Mutating a nanobody against a bacterial DUF1934 domain-containing protein

The target is a DUF1934 domain-containing protein from bacteria.

Target sequence: MSQPSGQQVPVKLHVTTHIYNGKNKESIEWIGFGQYLEKDTSKYIKYEEIIEEGTIKTIIKITEKEGLILRSGAVKMRLPFLINKQKVGSYESPYGVFQLVTDTKRLALEVEQQATTGSLDILYDLKMQGSNNGTYHMTISFKEETE

Starting nanobody (VHH), numbered sequentially along the chain: EVQLQASGGGLVQAGGSLRLSCAASGRTSSTYPMAWFRQAPGKEREFVTAINWSSGNTSYTDSVKGRFTISRDNAKNTVYLEMNSLKPEDTAVYYCATSSPGRTIIGGIPLLPNYWGQGTQVTVSS

Here is the predicted structure of the unmutated complex.
Amino acid sequence: MSQPSGQQVPVKLHVTTHIYNGKNKESIEWIGFGQYLEKDTSKYIKYEEIIEEGTIKTIIKITEKEGLILRSGAVKMRLPFLINKQKVGSYESPYGVFQLVTDTKRLALEVEQQATTGSLDILYDLKMQGSNNGTYHMTISFKEETE
Amino acid sequence: EVQLQASGGGLVQAGGSLRLSCAASGRTSSTYPMAWFRQAPGKEREFVTAINWSSGNTSYTDSVKGRFTISRDNAKNTVYLEMNSLKPEDTAVYYCATSSPGRTIIGGIPLLPNYWGQGTQVTVSS
Repeated sequence: MSQPSGQQVPVKLHVTTHIYNGKNKESIEWIGFGQYLEKDTSKYIKYEEIIEEGTIKTIIKITEKEGLILRSGAVKMRLPFLINKQKVGSYESPYGVFQLVTDTKRLALEVEQQATTGSLDILYDLKMQGSNNGTYHMTISFKEETE
Repeated sequence: EVQLQASGGGLVQAGGSLRLSCAASGRTSSTYPMAWFRQAPGKEREFVTAINWSSGNTSYTDSVKGRFTISRDNAKNTVYLEMNSLKPEDTAVYYCATSSPGRTIIGGIPLLPNYWGQGTQVTVSS
């Protein structure tokens, strides 16, 4: 089987984000292809999305108790996560730079030992420019793309 | 199809106040956040403030905090921007905007809007 250290494995991804604001729930879903890799003690998920404004490249890094989502290209975003802690991030758009603060409630990555198949679960409250902006539940299911 | 109509602009002396309105039509859901952006002559269009219809949660760019207030009237599908203590630097065309579902990377914030109002001119003289 492939060695995860330093080697990128092509995966099919199902990315879902549920956003709770008061009594409202909004759901965003994306299905596509990307890469999974393990390096040292870190696990990475990488993928690209195409929107009207261009390509957004996403890199997600997960370690024991920390996570980091970096987006670049059409937008620039840094979302850090630390279990039960607040972390300061940022979002740069053509219309301004916004301070983000994550308050992480759940951060879990499970990967099957026999294949590159797994799930990522991040649950957090988000503040934007000092104001509550909702509760976010991001899940990613991924499966190695093999024939 | 979503149409947004911004109104209420005008000429005002520094220190004065204005109230802008943004009426939404053709849009069937009040769950998408509405935002105000502005564009001064020769400058890029920039975010000013946003409100989530359902929760009432608001966000403001730093330069307007304490001076501007965003609010909503769900019965009229209308969002308001009360602008107080106006400065010459606030001179701009003000646009209201929103985005279609699935476009927001942060969710619930139209920071990459694809539906824009015509804009309304605000001019603050010194």

All structures and binding changes here come from computational predictions of the interface, not from measurements.

1. The first candidate carries I109V, in CDR3 of the nanobody, where the isoleucine rests against the target's M128 and N133. Relative to the starting design, which is the incumbent (the best design so far), I109V is predicted to be detrimental to binding, and it is dropped. The variant cannot be placed on the target with confidence, so its contacts are unknown. Valine keeps the branched shape but is one carbon shorter, which suggests that this position needs the extra nonpolar reach.

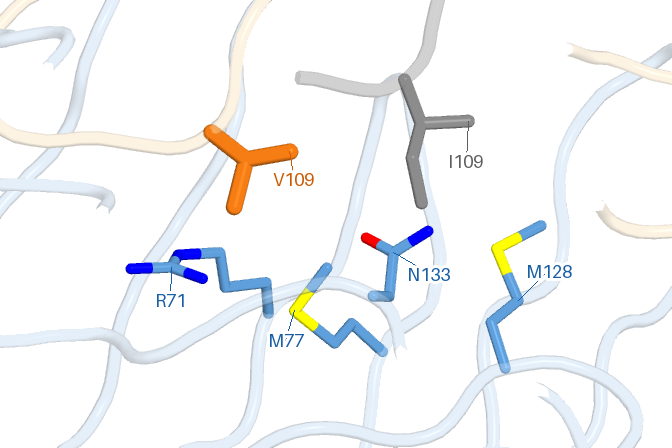
I109V laid onto the incumbent's pose, with the old side chain in gray, the new one in orange and target residues R71, M77, M128 and N133 in blue. These views use one predicted model apiece and draw its polar contacts as dashes; the text goes by what most predictions agree on, which may be fewer bonds.

2. T104G removes the side chain of a CDR3 threonine that only grazes the target's I28. Predicted affinity after this mutation is improved, and the candidate becomes the incumbent. The glycine makes faint contact with the target's I28 and E49, too little to explain the gain. Glycine can adopt backbone angles that are difficult for a branched residue such as threonine, so it may let the loop settle more comfortably.

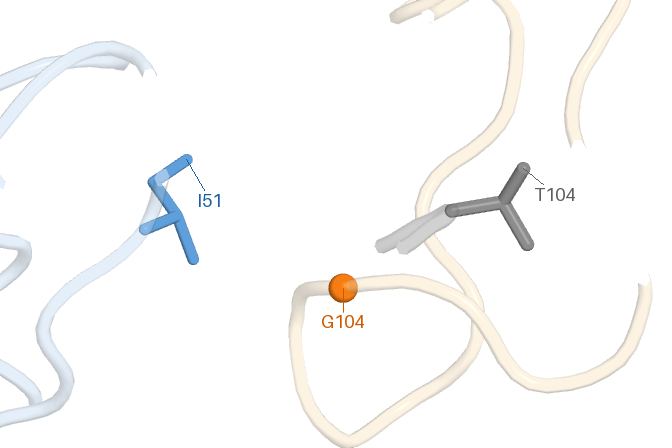
T104G near target residue I51, with the earlier binder laid onto the new pose.

3. S54P changes a CDR2 serine that lies against the target's N24 and hydrogen bonds both to that residue and to the backbone of N21. The S54P variant is expected to leave the nanobody less able to bind, so the serine stays. Proline only brushes N21 and N24, and both hydrogen bonds are gone. Having neither a hydroxyl nor a backbone NH, it is probably a poor partner for this polar part of the target.

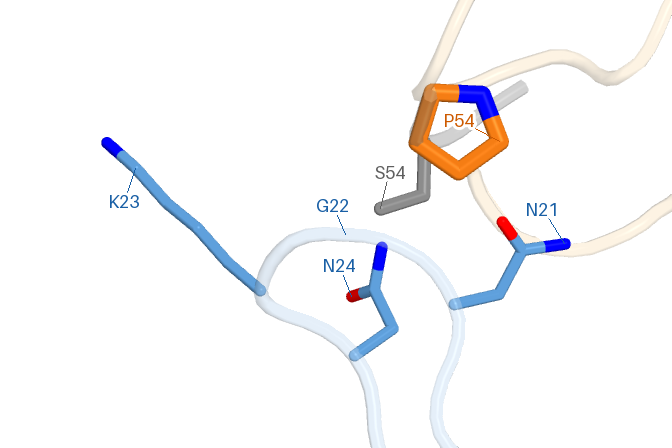
S54P beside target residues N21, G22, K23 and N24.

4. Consider P113L, at a CDR3 proline that sits against the target's Y95. In the prediction it hurts binding badly, and the incumbent stands. No reliable pose emerges from which to read the leucine's contacts. Proline restricts the backbone and offers a compact ring that pairs well with aromatic side chains. Leucine is also nonpolar, so the loss plausibly reflects a change in loop shape or fit.

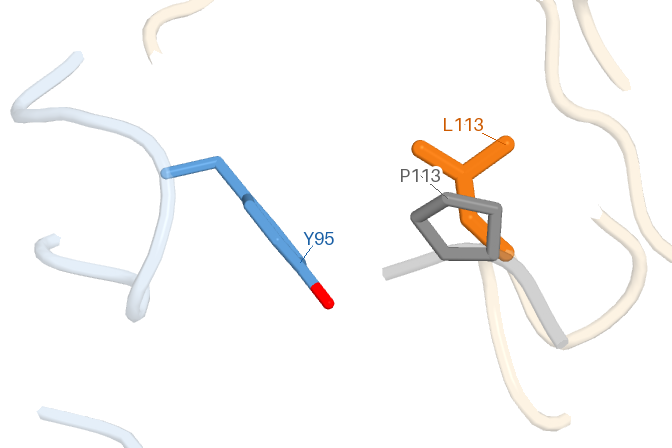
P113L laid onto the incumbent's pose, next to target residue Y95.

5. L112M alters the neighboring CDR3 leucine, which nestles among the target's E53, V75 and P94. Compared with the incumbent, the mutation is predicted to be strongly detrimental to binding, and it is discarded. The modelled complex is too uncertain to assign contacts to the methionine. The two side chains are similar in size, but methionine is unbranched and more flexible, so this site may depend on leucine's particular shape.

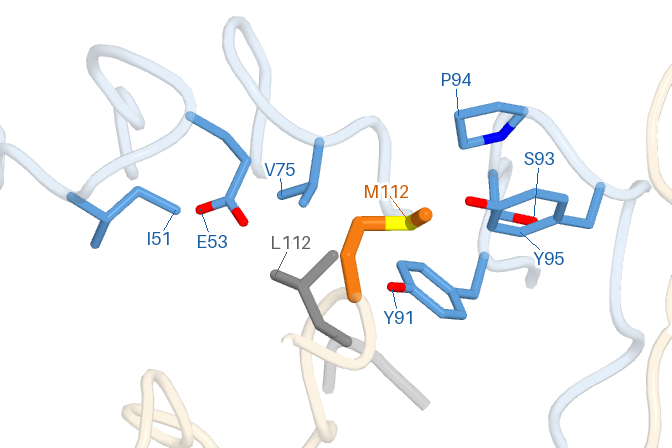
L112M among target residues I51, E53, V75, Y91, S93, P94 and Y95.

6. P101S replaces a proline earlier in CDR3 that has only marginal contact with the target's E26. Computed affinity after P101S is reduced, and the proline is retained. Serine has the same marginal contact, so the contacts do not explain the result. One possibility is that the proline braces the loop, a job a residue can do while hardly meeting the target.

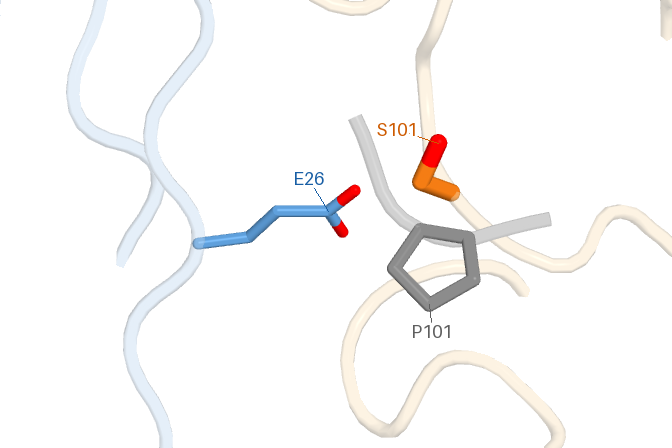
P101S near target residue E26.

7. N114S shortens a CDR3 asparagine that lightly touches the target's E52. This variant is predicted to be less able to bind than the incumbent and is set aside. Serine still just reaches E52, and in CDR1 the backbone of T31 gains a hydrogen bond to the target's E26. Neither observation accounts for the loss, although asparagine's longer side chain and amide group might support the local structure in a way that serine cannot.

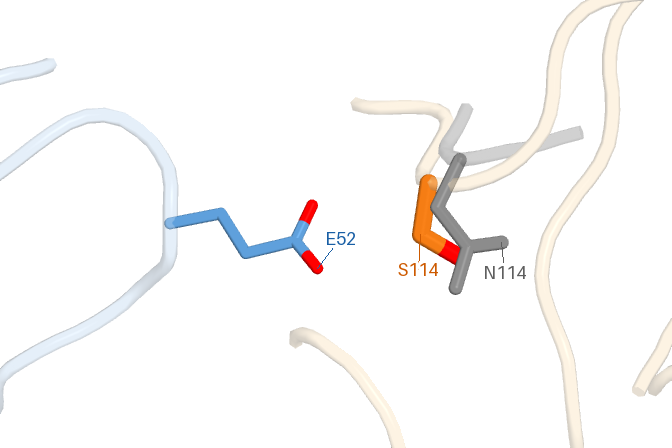
N114S near target residue E52.

8. Now take S59F, at a CDR2 serine that skims the target's M128 and S131. It helps modelled binding, and the new incumbent carries both T104G and S59F. The phenylalanine packs against the target's M128, S131, N132 and N133. The likely reason for the gain is that the ring fills space the serine leaves open. Methionine is a good partner for an aromatic group, and the broad ring can also lie along the adjoining polar residues.

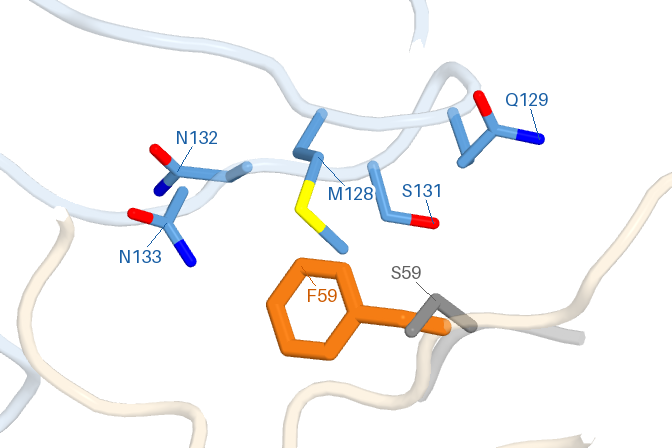
S59F beside target residues M128, Q129, S131, N132 and N133.

9. N52W puts a tryptophan in CDR2, replacing an asparagine in slight contact with the target's N21. The prediction is that N52W is detrimental to binding relative to the incumbent, so it is not kept. The tryptophan lies against the target's M128 and N133, but its neighbors change too. The nanobody's F59 gains contact with the target's F98 while losing its packing against S131 and N132, and the nanobody's S54 loses its hydrogen bond to the target's N21 backbone. The two large rings appear to compete for one patch, at a cost that outweighs the added packing.

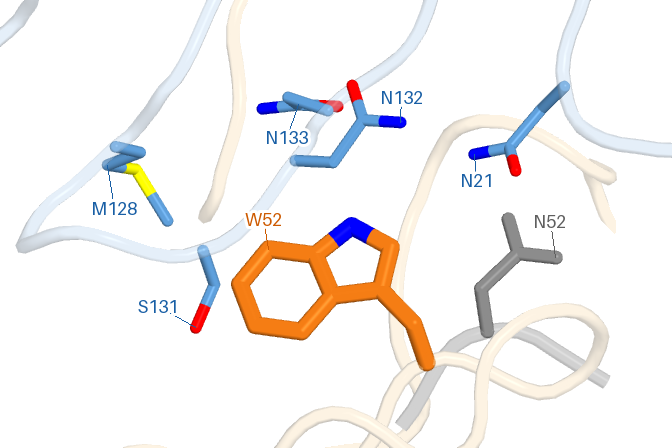
N52W with target residues N21, M128, S131, N132 and N133.

10. N114R places a positive charge at the CDR3 asparagine that grazes the target's negatively charged E52. Predicted affinity after N114R is greatly reduced, and the incumbent is unchanged. The arginine does form a salt bridge with E52. Elsewhere in CDR3, however, G102 loses its backbone hydrogen bond to the target's E26, and I105 loses its packing against the target's R71. Accommodating the long side chain may disturb the loop. Since the smaller serine also fares worse, asparagine seems to suit this position in size and polarity.

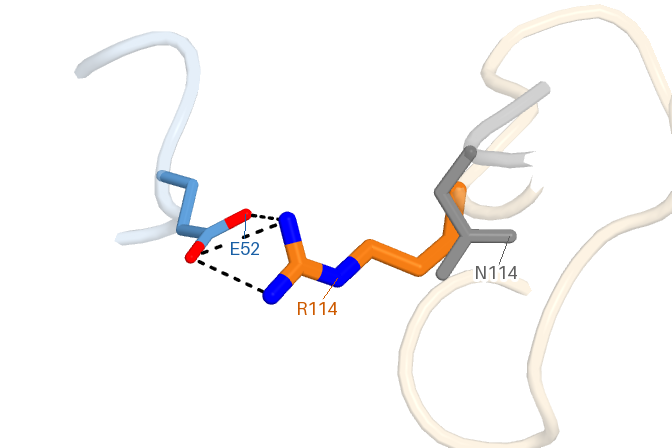
N114R near target residue E52.

11. S54D introduces an acid at the CDR2 serine, which in the current incumbent hydrogen bonds to the backbone of the target's N21 and rests against N24. The variant is expected to leave the nanobody about as able to bind as before, so the serine remains. Aspartate stays against N24 and hydrogen bonds to it instead of to N21, while the nanobody's I105 loses its packing against the target's R71. This looks like an even exchange of polar contacts. Together with S54P, it suggests that hydrogen bonding here matters more than the exact partner.

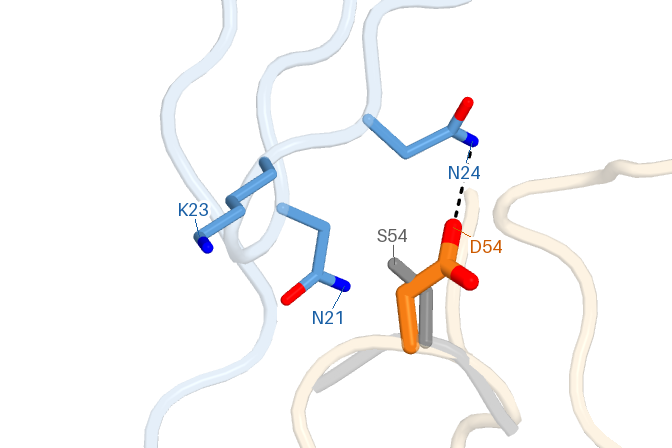
S54D beside target residues N21, K23 and N24.

12. Let's turn to P113I, at the CDR3 proline that now makes only light contact with the target's Y95. It is computed to hurt binding severely and is rejected. As with leucine, the variant has no trustworthy placement on the target. Two different nonpolar replacements give large losses even though the proline's own contact can be slight, which points to its ring and backbone constraint as the features that probably matter.

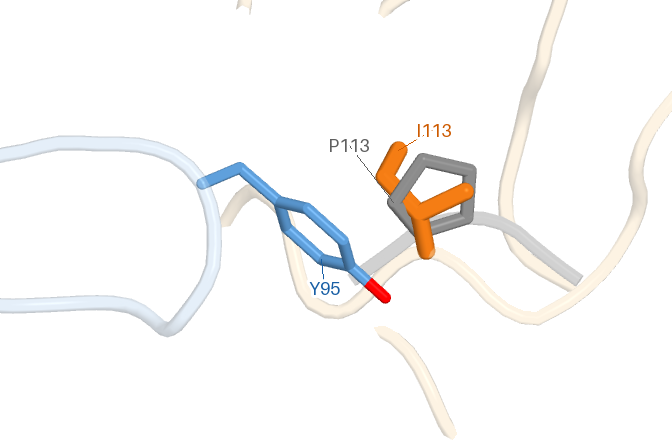
P113I next to target residue Y95.

13. I106L moves the side-chain branch of a CDR3 isoleucine that leans on the target's M77. Relative to the incumbent, I106L is predicted to be roughly neutral for binding, and it is not adopted. The leucine only brushes the target's R71, and the nanobody's I105 no longer packs against the target's I56. Meanwhile, S54 in CDR2 gains a hydrogen bond to the target's N24. These changes may offset one another, or the lost packing may contribute little in this pose.

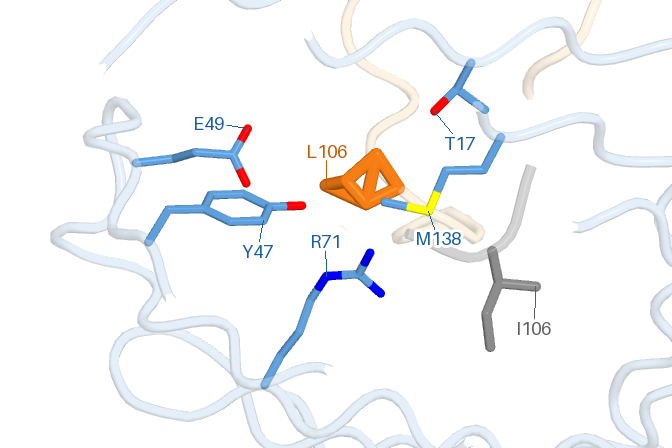
I106L with target residues T17, Y47, E49, R71 and M138, the earlier binder laid onto the new pose.

14. G108A adds a methyl group to a CDR3 glycine that has no consistent contact with the target. Predicted affinity after G108A is greatly improved, and the mutation joins T104G and S59F in the incumbent. The alanine tucks against the target's I19 and Y136, and its backbone hydrogen bonds to N133. Other hydrogen bonds appear between the nanobody's Y32 and the target's E26, and between the nanobody's S54 and both N24 and the K23 backbone of the target. In exchange, R103 in CDR3 gives up its salt bridge with the target's E52, and I105 its packing against the target's I56 and R71. The methyl probably fills a small nonpolar gap while steadying the backbone, allowing the wider interface to reseat.

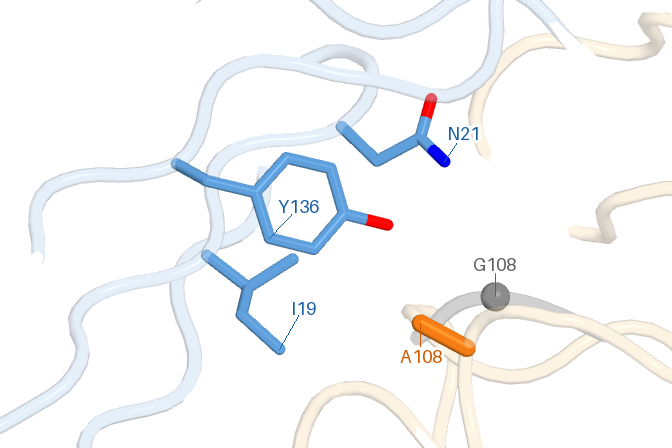
G108A among target residues I19, N21 and Y136.

15. I106L is tried again, now alongside A108, where the CDR3 isoleucine contacts the target's I56, V75 and Y91. The variant is predicted to be about as able to bind as the incumbent, so isoleucine stays. Leucine keeps V75 and Y91 but loses I56. The nanobody's T31 also loses a hydrogen bond to the target's E26, and its L112 loses packing against the target's S93 and Y95. The contacts do not explain why these losses cost so little, but two neutral results suggest that position 106 accepts either branching pattern.

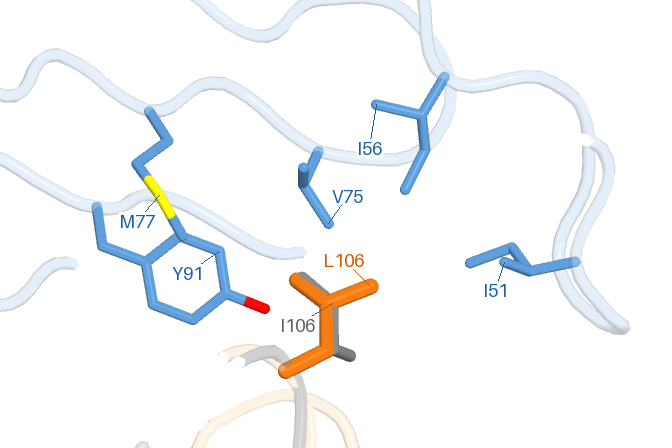
I106L among target residues I51, I56, V75, M77 and Y91.

The best design overall is candidate 14, which combines S59F, T104G and G108A. It is predicted to bind far better than the starting nanobody, and its interface is modelled with confidence.

Final sequence: EVQLQASGGGLVQAGGSLRLSCAASGRTSSTYPMAWFRQAPGKEREFVTAINWSSGNTFYTDSVKGRFTISRDNAKNTVYLEMNSLKPEDTAVYYCATSSPGRGIIGAIPLLPNYWGQGTQVTVSS

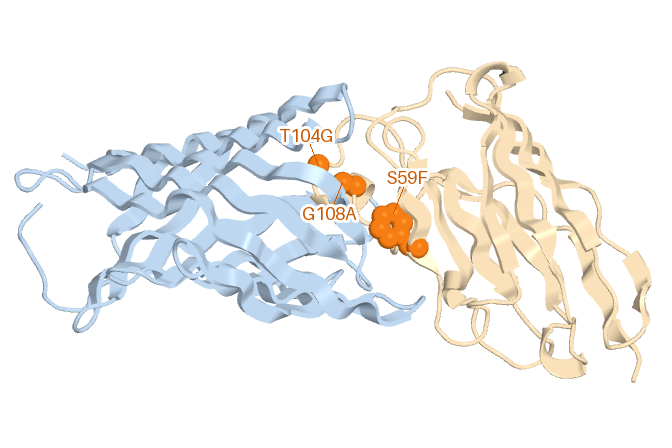
The whole final complex, with the target in pale blue, the nanobody in pale orange and the mutations S59F, T104G and G108A as orange spheres.

For this target, the predictions favor a binder that spreads a largely nonpolar CDR3 over the aromatic and aliphatic side chains of the target's strands. The nanobody's I105, I106, I109, P110, L111 and L112 cover a surface that includes the target's M77, Y91, Y95, F98 and M128. Framework residues F37, R45, F47 and W116 join P113 around the target's Y95, though they are not varied here. Within CDR3, the predictions favor glycine at 104 and especially alanine at 108, facing the target's I19 and Y136. They prefer isoleucine to valine at 109 and leucine to methionine at 112, while 106 takes isoleucine or leucine.

Around that core, the predictions favor phenylalanine at nanobody position 59, against the target's M128 and S131 to N133, and a small hydrogen-bonding residue, serine or aspartate, at 54 near the target's N24. Asparagine is preferred at 114, where it hydrogen bonds to the target's E52 in the final design. The nanobody's T31, Y32 and G102 add hydrogen bonds to the target's E26, and its R103 pairs with the target's E53.

The changes to avoid in the binder, according to the predictions, are replacing proline 101 or especially proline 113, putting proline at 54, adding tryptophan at 52 beside F59, and using serine or arginine at 114, even though arginine supplies a salt bridge.